The starting design is a helical minibinder of 91 residues, modelled against a DUF1987 domain-containing protein from Bacteroidota.

Target sequence: MEELYIPGSDKTFTFNLKPGYIHIQGCSYPSNASVYFKPAHEWVKKYAEHPETVTILDCDFLCCDSSSARELTDLLHTLMKGINMAGKELKVRWRTDDDEDLLALAETIEERLNLRFEYYK

Starting design: MKKSLKERMESNEKFKELQKKVKKIGLNLEELVRLMIAANHKISKIKGLSVEEFKEEQKEKLLEDYGDEIEGFDEKLADEVVNLAFEIINQ

The predicted pose of the binder on its target:
């Protein structure tokens, strides 16, 4: 499966989508989050059909609004579902940088998906 | 001095009452309040919004996200959720 690079802006995430290693970074608060996330959703859907033995999702955020958080949750759910069905492993890493808001956001997603993240600074 | 966001929500009687309302229409009030406080409030500071501008923006966002998709989610309910979130922030 080919890699996909989706460059971001000051208001949208940069996605670096590689088989086995997905890196999402920056700030996301666009008015049309679903439009910006669409290519990432499509890539992840295809990837999750034949995932690598271990997949790392690295969430390297500075900020993330509620609409982007919903898109991320859906993307992660698609990834989880396909990897679990394949009997493979997913590791989600989440950078907190001592930011209580980023941690609380991560905990919200963890609870919704019943999944534990690895936190790093 | 600073209780966790979860503790502040659980100890707020208005939160408990509103949770019953929103649960009936398929929503999770804790999740909505967490996203507003932890996600969107940080963005409001980046944008330089006043408290009233932030509240109005959050109300509009809730209506955009849920108003057409969830019967029973109207402007009054959106306003209640936003005001409660700000009460919890200030606890």
């Amino acid at each position: 499966m080919e890699e996909l690079y989706i460059p971001g802006s000051d208001k949208t995430f940069t996605f670096n989508l590689k088989p086995g290693y997905i890196h999402i970074q920056g700030c996301s608060y666009p008015s049309n989050a679903s439009v910006y996330f669409k290519p990432a959703h499509e890539w992840v859907k295809k990837y999750a059909e034949h995932p690598e033995t271990v997949t790392i999702l690295d969430c390297d955020f500075l900020c993330c609004d509620s609409s982007s958080a919903r898109e991320l949750t859906d993307l992660l759910h698609t990834l989880m579902k396909g990897i679990n069905m394949a009997g493979k492993e997913l590791k989600v890493r989440w950078r907190t940088d001592d930011d209580e808001d980023l941690l609380a956001l991560a905990e919200t997603i963890e609870e919704r998906l019943n999944l534990r993240f690895e936190y790093y600074k | 001095m600073k209780k966790s966001l979860k503790e502040r929500m659980e100890s707020n009687e208005k939160f408990k009452e509103l949770q019953k309302k929103v649960k009936k229409i398929g929503l999770n009030l804790e999740e909505l309040v967490r996203l507003m406080i932890a996600a969107n409030h940080k963005i409001s500071k980046i944008k330089g919004l006043s408290v009233e501008e932030f509240k109005e923006e959050q109300k509009e966002k809730l209506l955009e996200d849920y108003g057409d998709e969830i019967e029973g989610f109207d402007e009054k309910l959106a306003d209640e959720v936003v005001n409660l979130a700000f009460e919890i922030i200030n606890q």

All structures here, and the effect of every edit, are computed predictions rather than measurements.

Binder helix 3 forms most of the interface. At one end, its E31 and R34 make salt bridges with target R112 and E111, while its E30 sits near the like charge of E111. In the middle, binder L35, A38 and A39 rest on target T108, D101 and D65, and binder N40 hydrogen-bonds to target S66. Further along, binder K42, I43, I46 and K47 meet the target loops carrying Y29, C63 and D99. From helix 4, binder K61 reaches target D65 and S67, and the binder's own D65 pairs with target R70.

## Variant 1: E80K

Judged against the starting design, the E80K variant's predicted hold on the target is firmer, and it becomes the baseline, the design on which further edits are made. Binder position 80 lies in helix 5, where neither glutamate nor lysine keeps up a contact with the target. The contacts do not explain the gain.

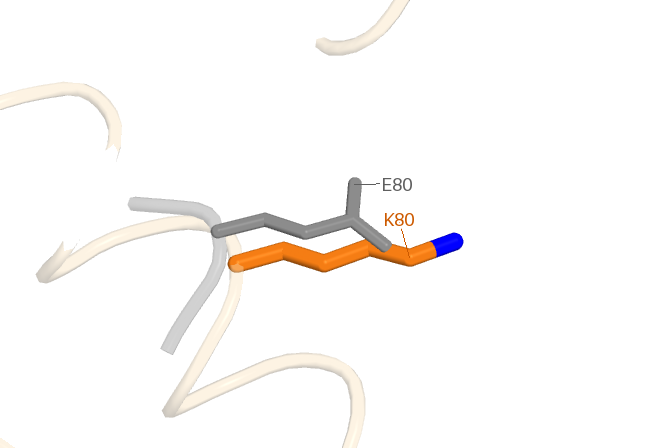
Close-up of E80K, with the old side chain gray and the new one orange; target residues, blue in close-ups, are too distant to appear here. Dashes in these pictures mark polar contacts in a single prediction; the description keeps to bonds found in a majority of the models.

## Variant 2: R34W+I46T+K61H

For R34W+I46T+K61H, predicted binding deteriorates sharply, and the baseline stays. In the baseline, binder R34 hydrogen-bonds to target T108 and pairs with E111, binder I46 rests on target C63, and binder K61 hydrogen-bonds to target S67. The variant cannot be placed reliably on the target. Tryptophan cannot form the salt bridge, threonine offers less nonpolar surface, and histidine has less reach than lysine, so any of them could contribute.

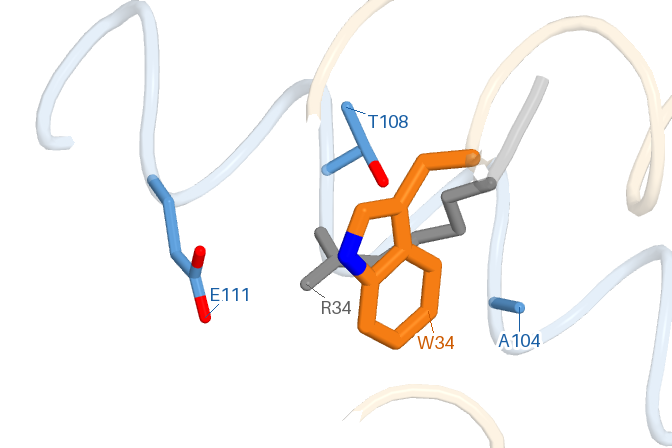
R34W beside target A104, T108 and E111.

## Variant 3: R34E+A39I+K42Q

With R34E+A39I+K42Q, the binder is predicted to end up binding far worse, and the edits are dropped. No dependable docking emerges. R34E would put a negative charge beside target E111, and A39I adds bulk where alanine lies against target D65. K42Q removes the charge of a lysine that pairs with target D99 and hydrogen-bonds to the backbone of target L62. These plausible costs cannot be separated.

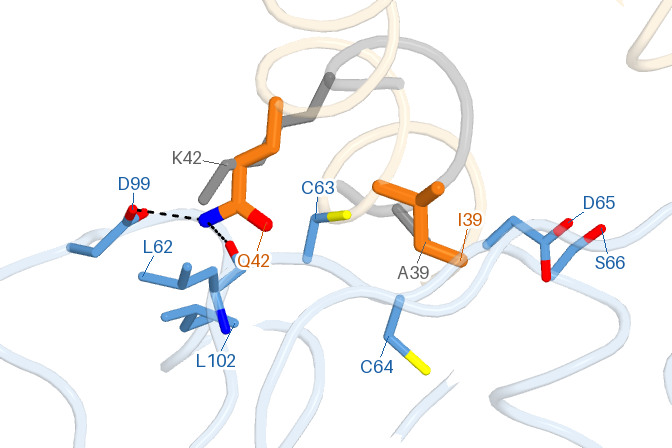
K42Q and A39I with target L62, C63, C64, D65, S66, D99 and L102.

## Variant 4: V51I

Carrying V51I, the modelled complex appears about as stable as the baseline, and the edit is not kept. Neither side chain at this helix 4 position of the binder engages the target consistently, which fits the lack of effect from one extra carbon.

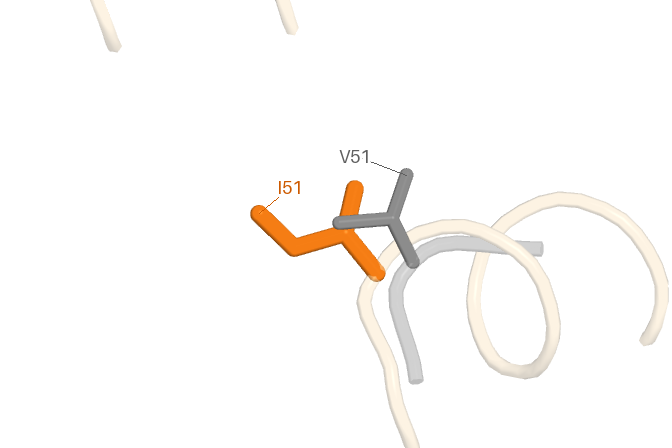
V51I, with no target residue near enough to draw.

## Variant 5: K61Y

K61Y greatly impairs predicted binding and is discarded. The binder's lysine hydrogen-bonds to target S67, whereas with tyrosine the binder's placement becomes uncertain. A rigid, uncharged ring may fit poorly where a flexible, positive side chain lies near target S67 and the acidic D65.

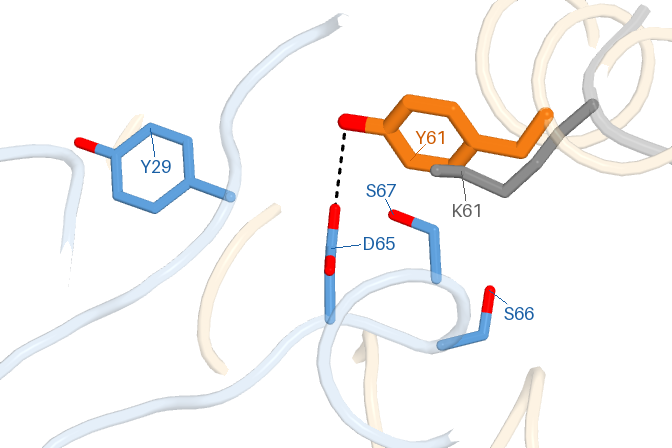
K61Y with target Y29, D65, S66 and S67.

## Variant 6: F86I

Modelling F86I suggests better binding, and the edit joins E80K in the baseline. An aromatic ring in binder helix 5 gives way to a smaller, branched side chain. Neither has a lasting contact with the target, so the interface offers no direct explanation.

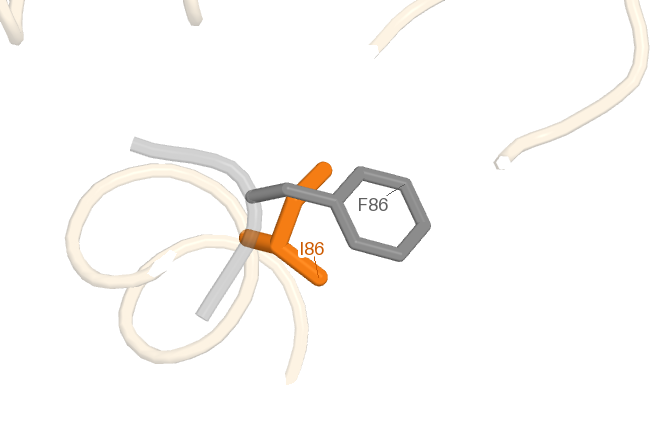
F86I, with no target residue in range.

## Variant 7: I43N

Against the baseline, the I43N variant's predicted hold is far looser, so isoleucine stays. Binder I43 nestles against target Y29, C63 and D65, and with asparagine there is no well-defined bound arrangement. The likely reason is that a polar amide is a poor substitute for hydrocarbon against the tyrosine ring and cysteine.

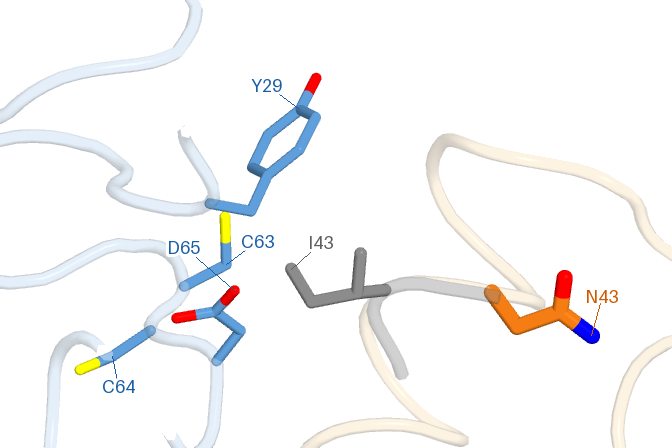
I43N laid onto the earlier design's pose, with target Y29, C63, C64 and D65.

## Variant 8: A38P

For A38P, binding is expected to deteriorate greatly, and the edit is dropped. Binder A38 rests on target D101, a contact proline does not maintain. Its neighbours shift too: binder E31 leaves target T108, binder R34 gains contacts there, and binder M36 meets target S66. Proline lacks a backbone amide hydrogen and may distort helix 3 in the middle of its binding face.

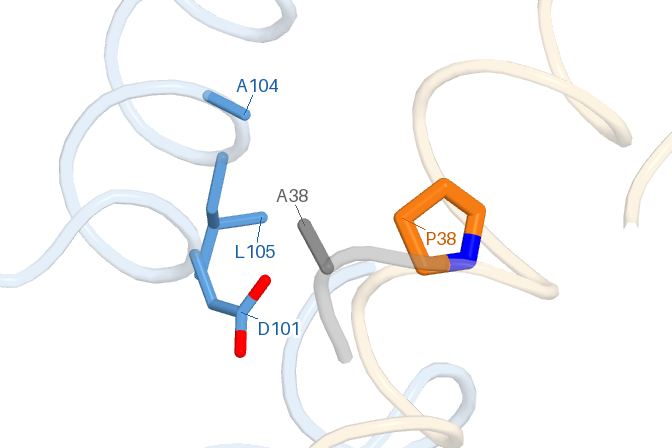
A38P with target D101, A104 and L105.

## Variant 9: K3L+K47R

As for K3L+K47R, the binder is predicted to bind better, and both edits enter the baseline. Binder position 3, in a loop, has no persistent target contact before or after. Binder K47 has no steady contact in the preceding baseline either, but arginine lies against target Y29, and binder I43 also gains target C64. Arginine's flat, charged group suits an aromatic ring, although its contribution is not isolated from that of K3L.

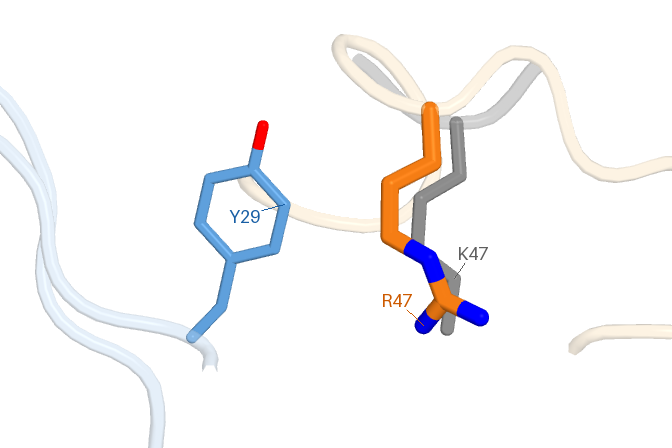
K47R beside target Y29.

## Variant 10: L32P+R47K+E56K

With L32P+R47K+E56K, the modelled complex appears more stable, and this variant becomes the baseline. The restored binder K47 now touches target Y29, so that contact does not require arginine. Binder positions 32 (helix 3) and 56 (helix 4) hold no regular target contact in either form. Elsewhere, binder L5 and A38 settle onto target A104, and binder K61 loses its hydrogen bond to target S67. The binder may be seated a little differently, but no single edit can be credited.

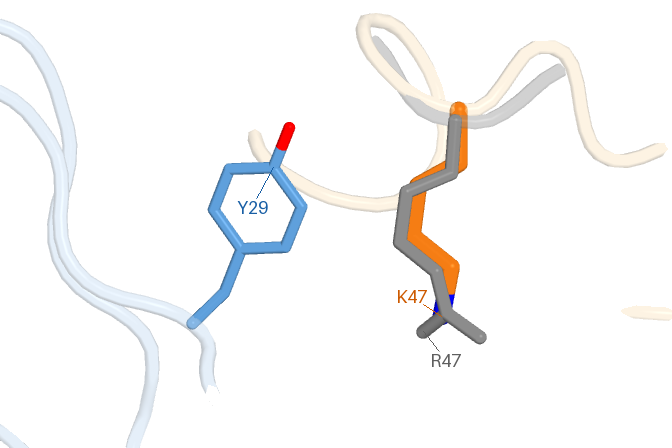
R47K beside target Y29.

## Variant 11: L35I

L35I impairs predicted binding, and leucine is retained. Both side chains lie against target S66 and T108. Binder L5 comes off target A104 and binder K6 loses its salt bridge to target E111, while binder E31 and I46 gain target T108 and Y29, and binder E30 moves away from E111. Branching next to the backbone may shift helix 3 at the expense of the helix 1 contacts.

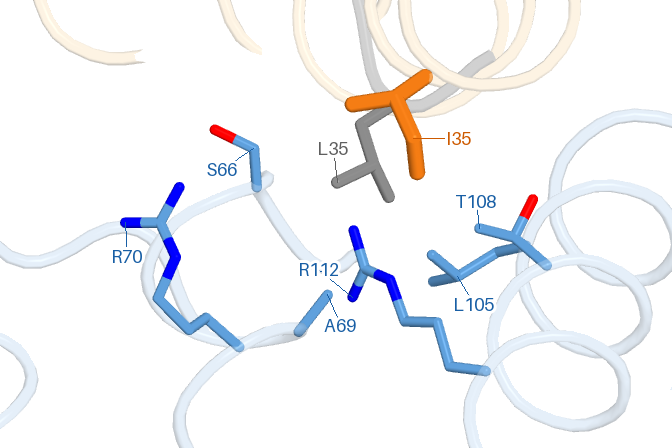
L35I with target S66, A69, R70, L105, T108 and R112.

## Variant 12: K6Y+A38L+K47G

Modelling K6Y+A38L+K47G suggests much poorer binding, and the baseline stands. The variant has no trustworthy position on the target. K6Y removes the charge that pairs with target E111, A38L may crowd target A104, and K47G deletes the side chain that meets target Y29. Their individual shares are unknown.

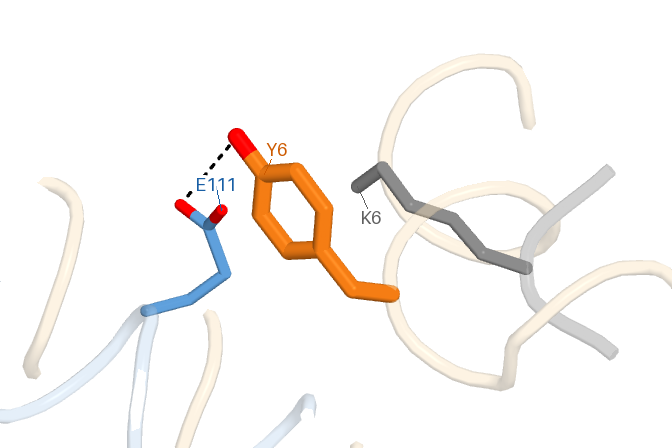
K6Y beside target E111.

## Variant 13: K6L+L35M+A38I

Compared with the baseline, the computed hold of K6L+L35M+A38I is far looser, and none of the edits is kept. Binder L6 only grazes target A104, T108 and E111, without lysine's salt bridge. Binder M35 contacts target A69, L105 and T108 but not S66. Binder I38 stays on target A104, which binder L5 leaves. The lost charge pair and added bulk at position 38 are both plausible causes, and methionine cannot be judged separately.

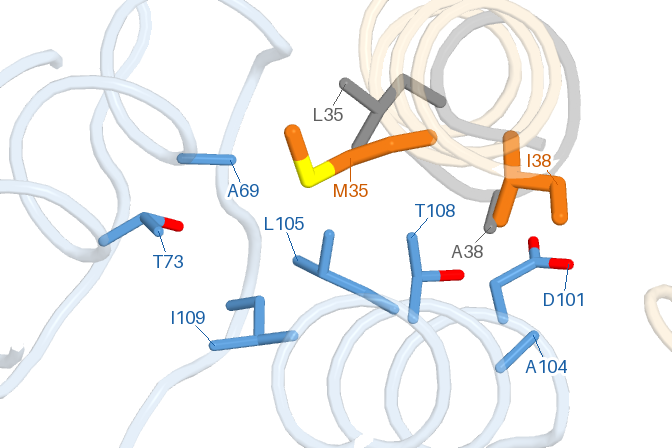
L35M and A38I among target residues including A69, D101, A104, L105 and T108.

## Variant 14: K6R+I37L+D65G

For K6R+I37L+D65G, predicted binding deteriorates steeply, leaving the baseline unchanged. Binder R6 keeps its charge but merely brushes target E111, and glycine at binder position 65 gives up the salt bridge to target R70. Binder position 37 remains marginal to target D101, while binder L5 and A38 both lose target A104. Losing two salt bridges probably matters, and glycine may also loosen helix 4.

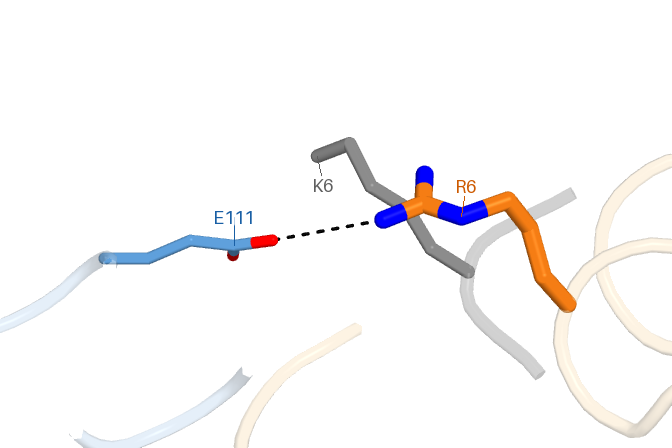
K6R beside target E111.

## Variant 15: I46K+K61V+D65E

With I46K+K61V+D65E, the binder is expected to bind far worse, and the edits are set aside. Binder K46 loses isoleucine's contact with target C63, and binder V61 only skims target S66, where lysine skims S67 too. Binder E65 pairs with both target R70 and R112, but binder L5, K6 and I43 lose their links to target A104, E111 and C64. The extra salt bridge apparently cannot offset the other changes.

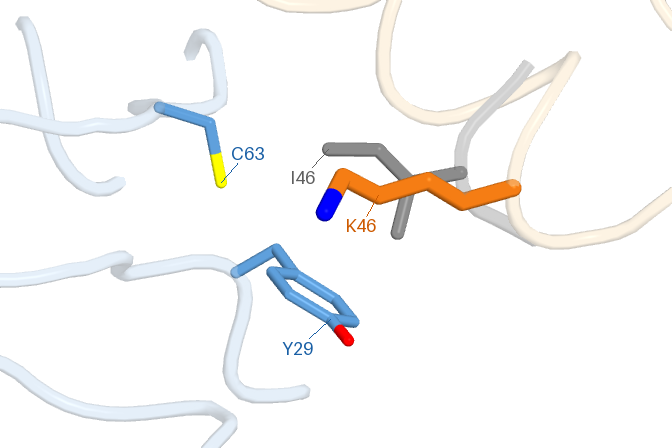
I46K with target Y29 and C63.

## Variant 16: A39G

Carrying A39G, the modelled complex appears more stable than the baseline, and the edit is kept. Binder A39 presses on target D65, whereas glycine lightly touches target C64 and D65. Binder L35 now also reaches target A69. Removing the methyl group may let helix 3 settle more comfortably against this loop.

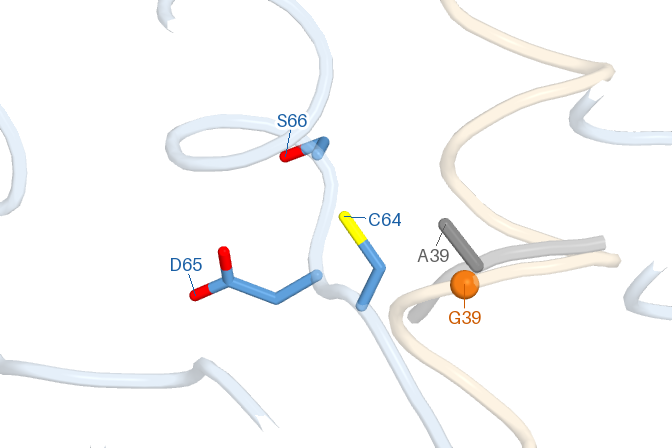
A39G with target C64, D65 and S66.

## What the target wants

The best design overall is variant 16, which carries K3L+L32P+A39G+E56K+E80K+F86I. It is predicted to bind far better than the start, with a confidently modelled interface.

Final design: MKLSLKERMESNEKFKELQKKVKKIGLNLEEPVRLMIAGNHKISKIKGLSVEEFKKEQKEKLLEDYGDEIEGFDEKLADKVVNLAIEIINQ

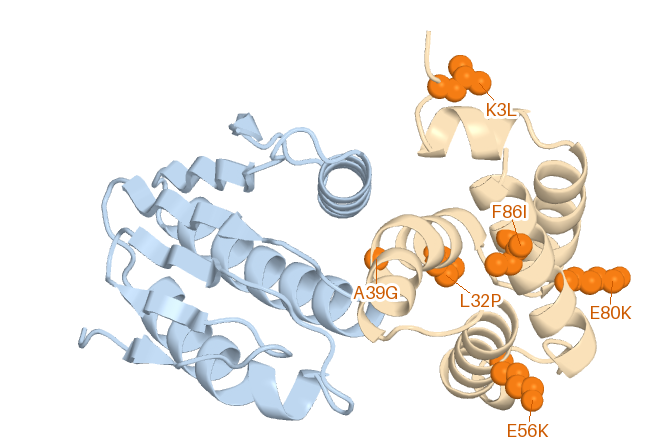
The whole final complex, with the target pale blue, the binder pale orange and side chains that differ from the start as orange spheres.

The predictions favor a binder whose helix 3 carries the interface, with leucine at 35 against target S66, A69 and T108, and small residues at 38 (alanine) and 39 (glycine). Nonpolar binder I43 and I46 cover the target's Y29 and C63 patch, with lysine or arginine at binder 47 alongside. Binder N40, never edited, hydrogen-bonds to target S66.

Around this core, the favored designs keep complementary charges: binder K6 and R34 for target E111, binder K42 for target D99, and binder E31 and D65 for target R112 and R70. In the final design, binder K2 also pairs with target E100. None of these pairs is tested alone.

Single edits argue against proline at binder 38, asparagine at 43, tyrosine at 61 and, less strongly, isoleucine at 35. Bulk at 38 or 39 also looks unfavorable, though only from combined edits. Most retained edits lie outside the contact surface, so such positions merit testing even though the contacts do not explain their predicted benefit.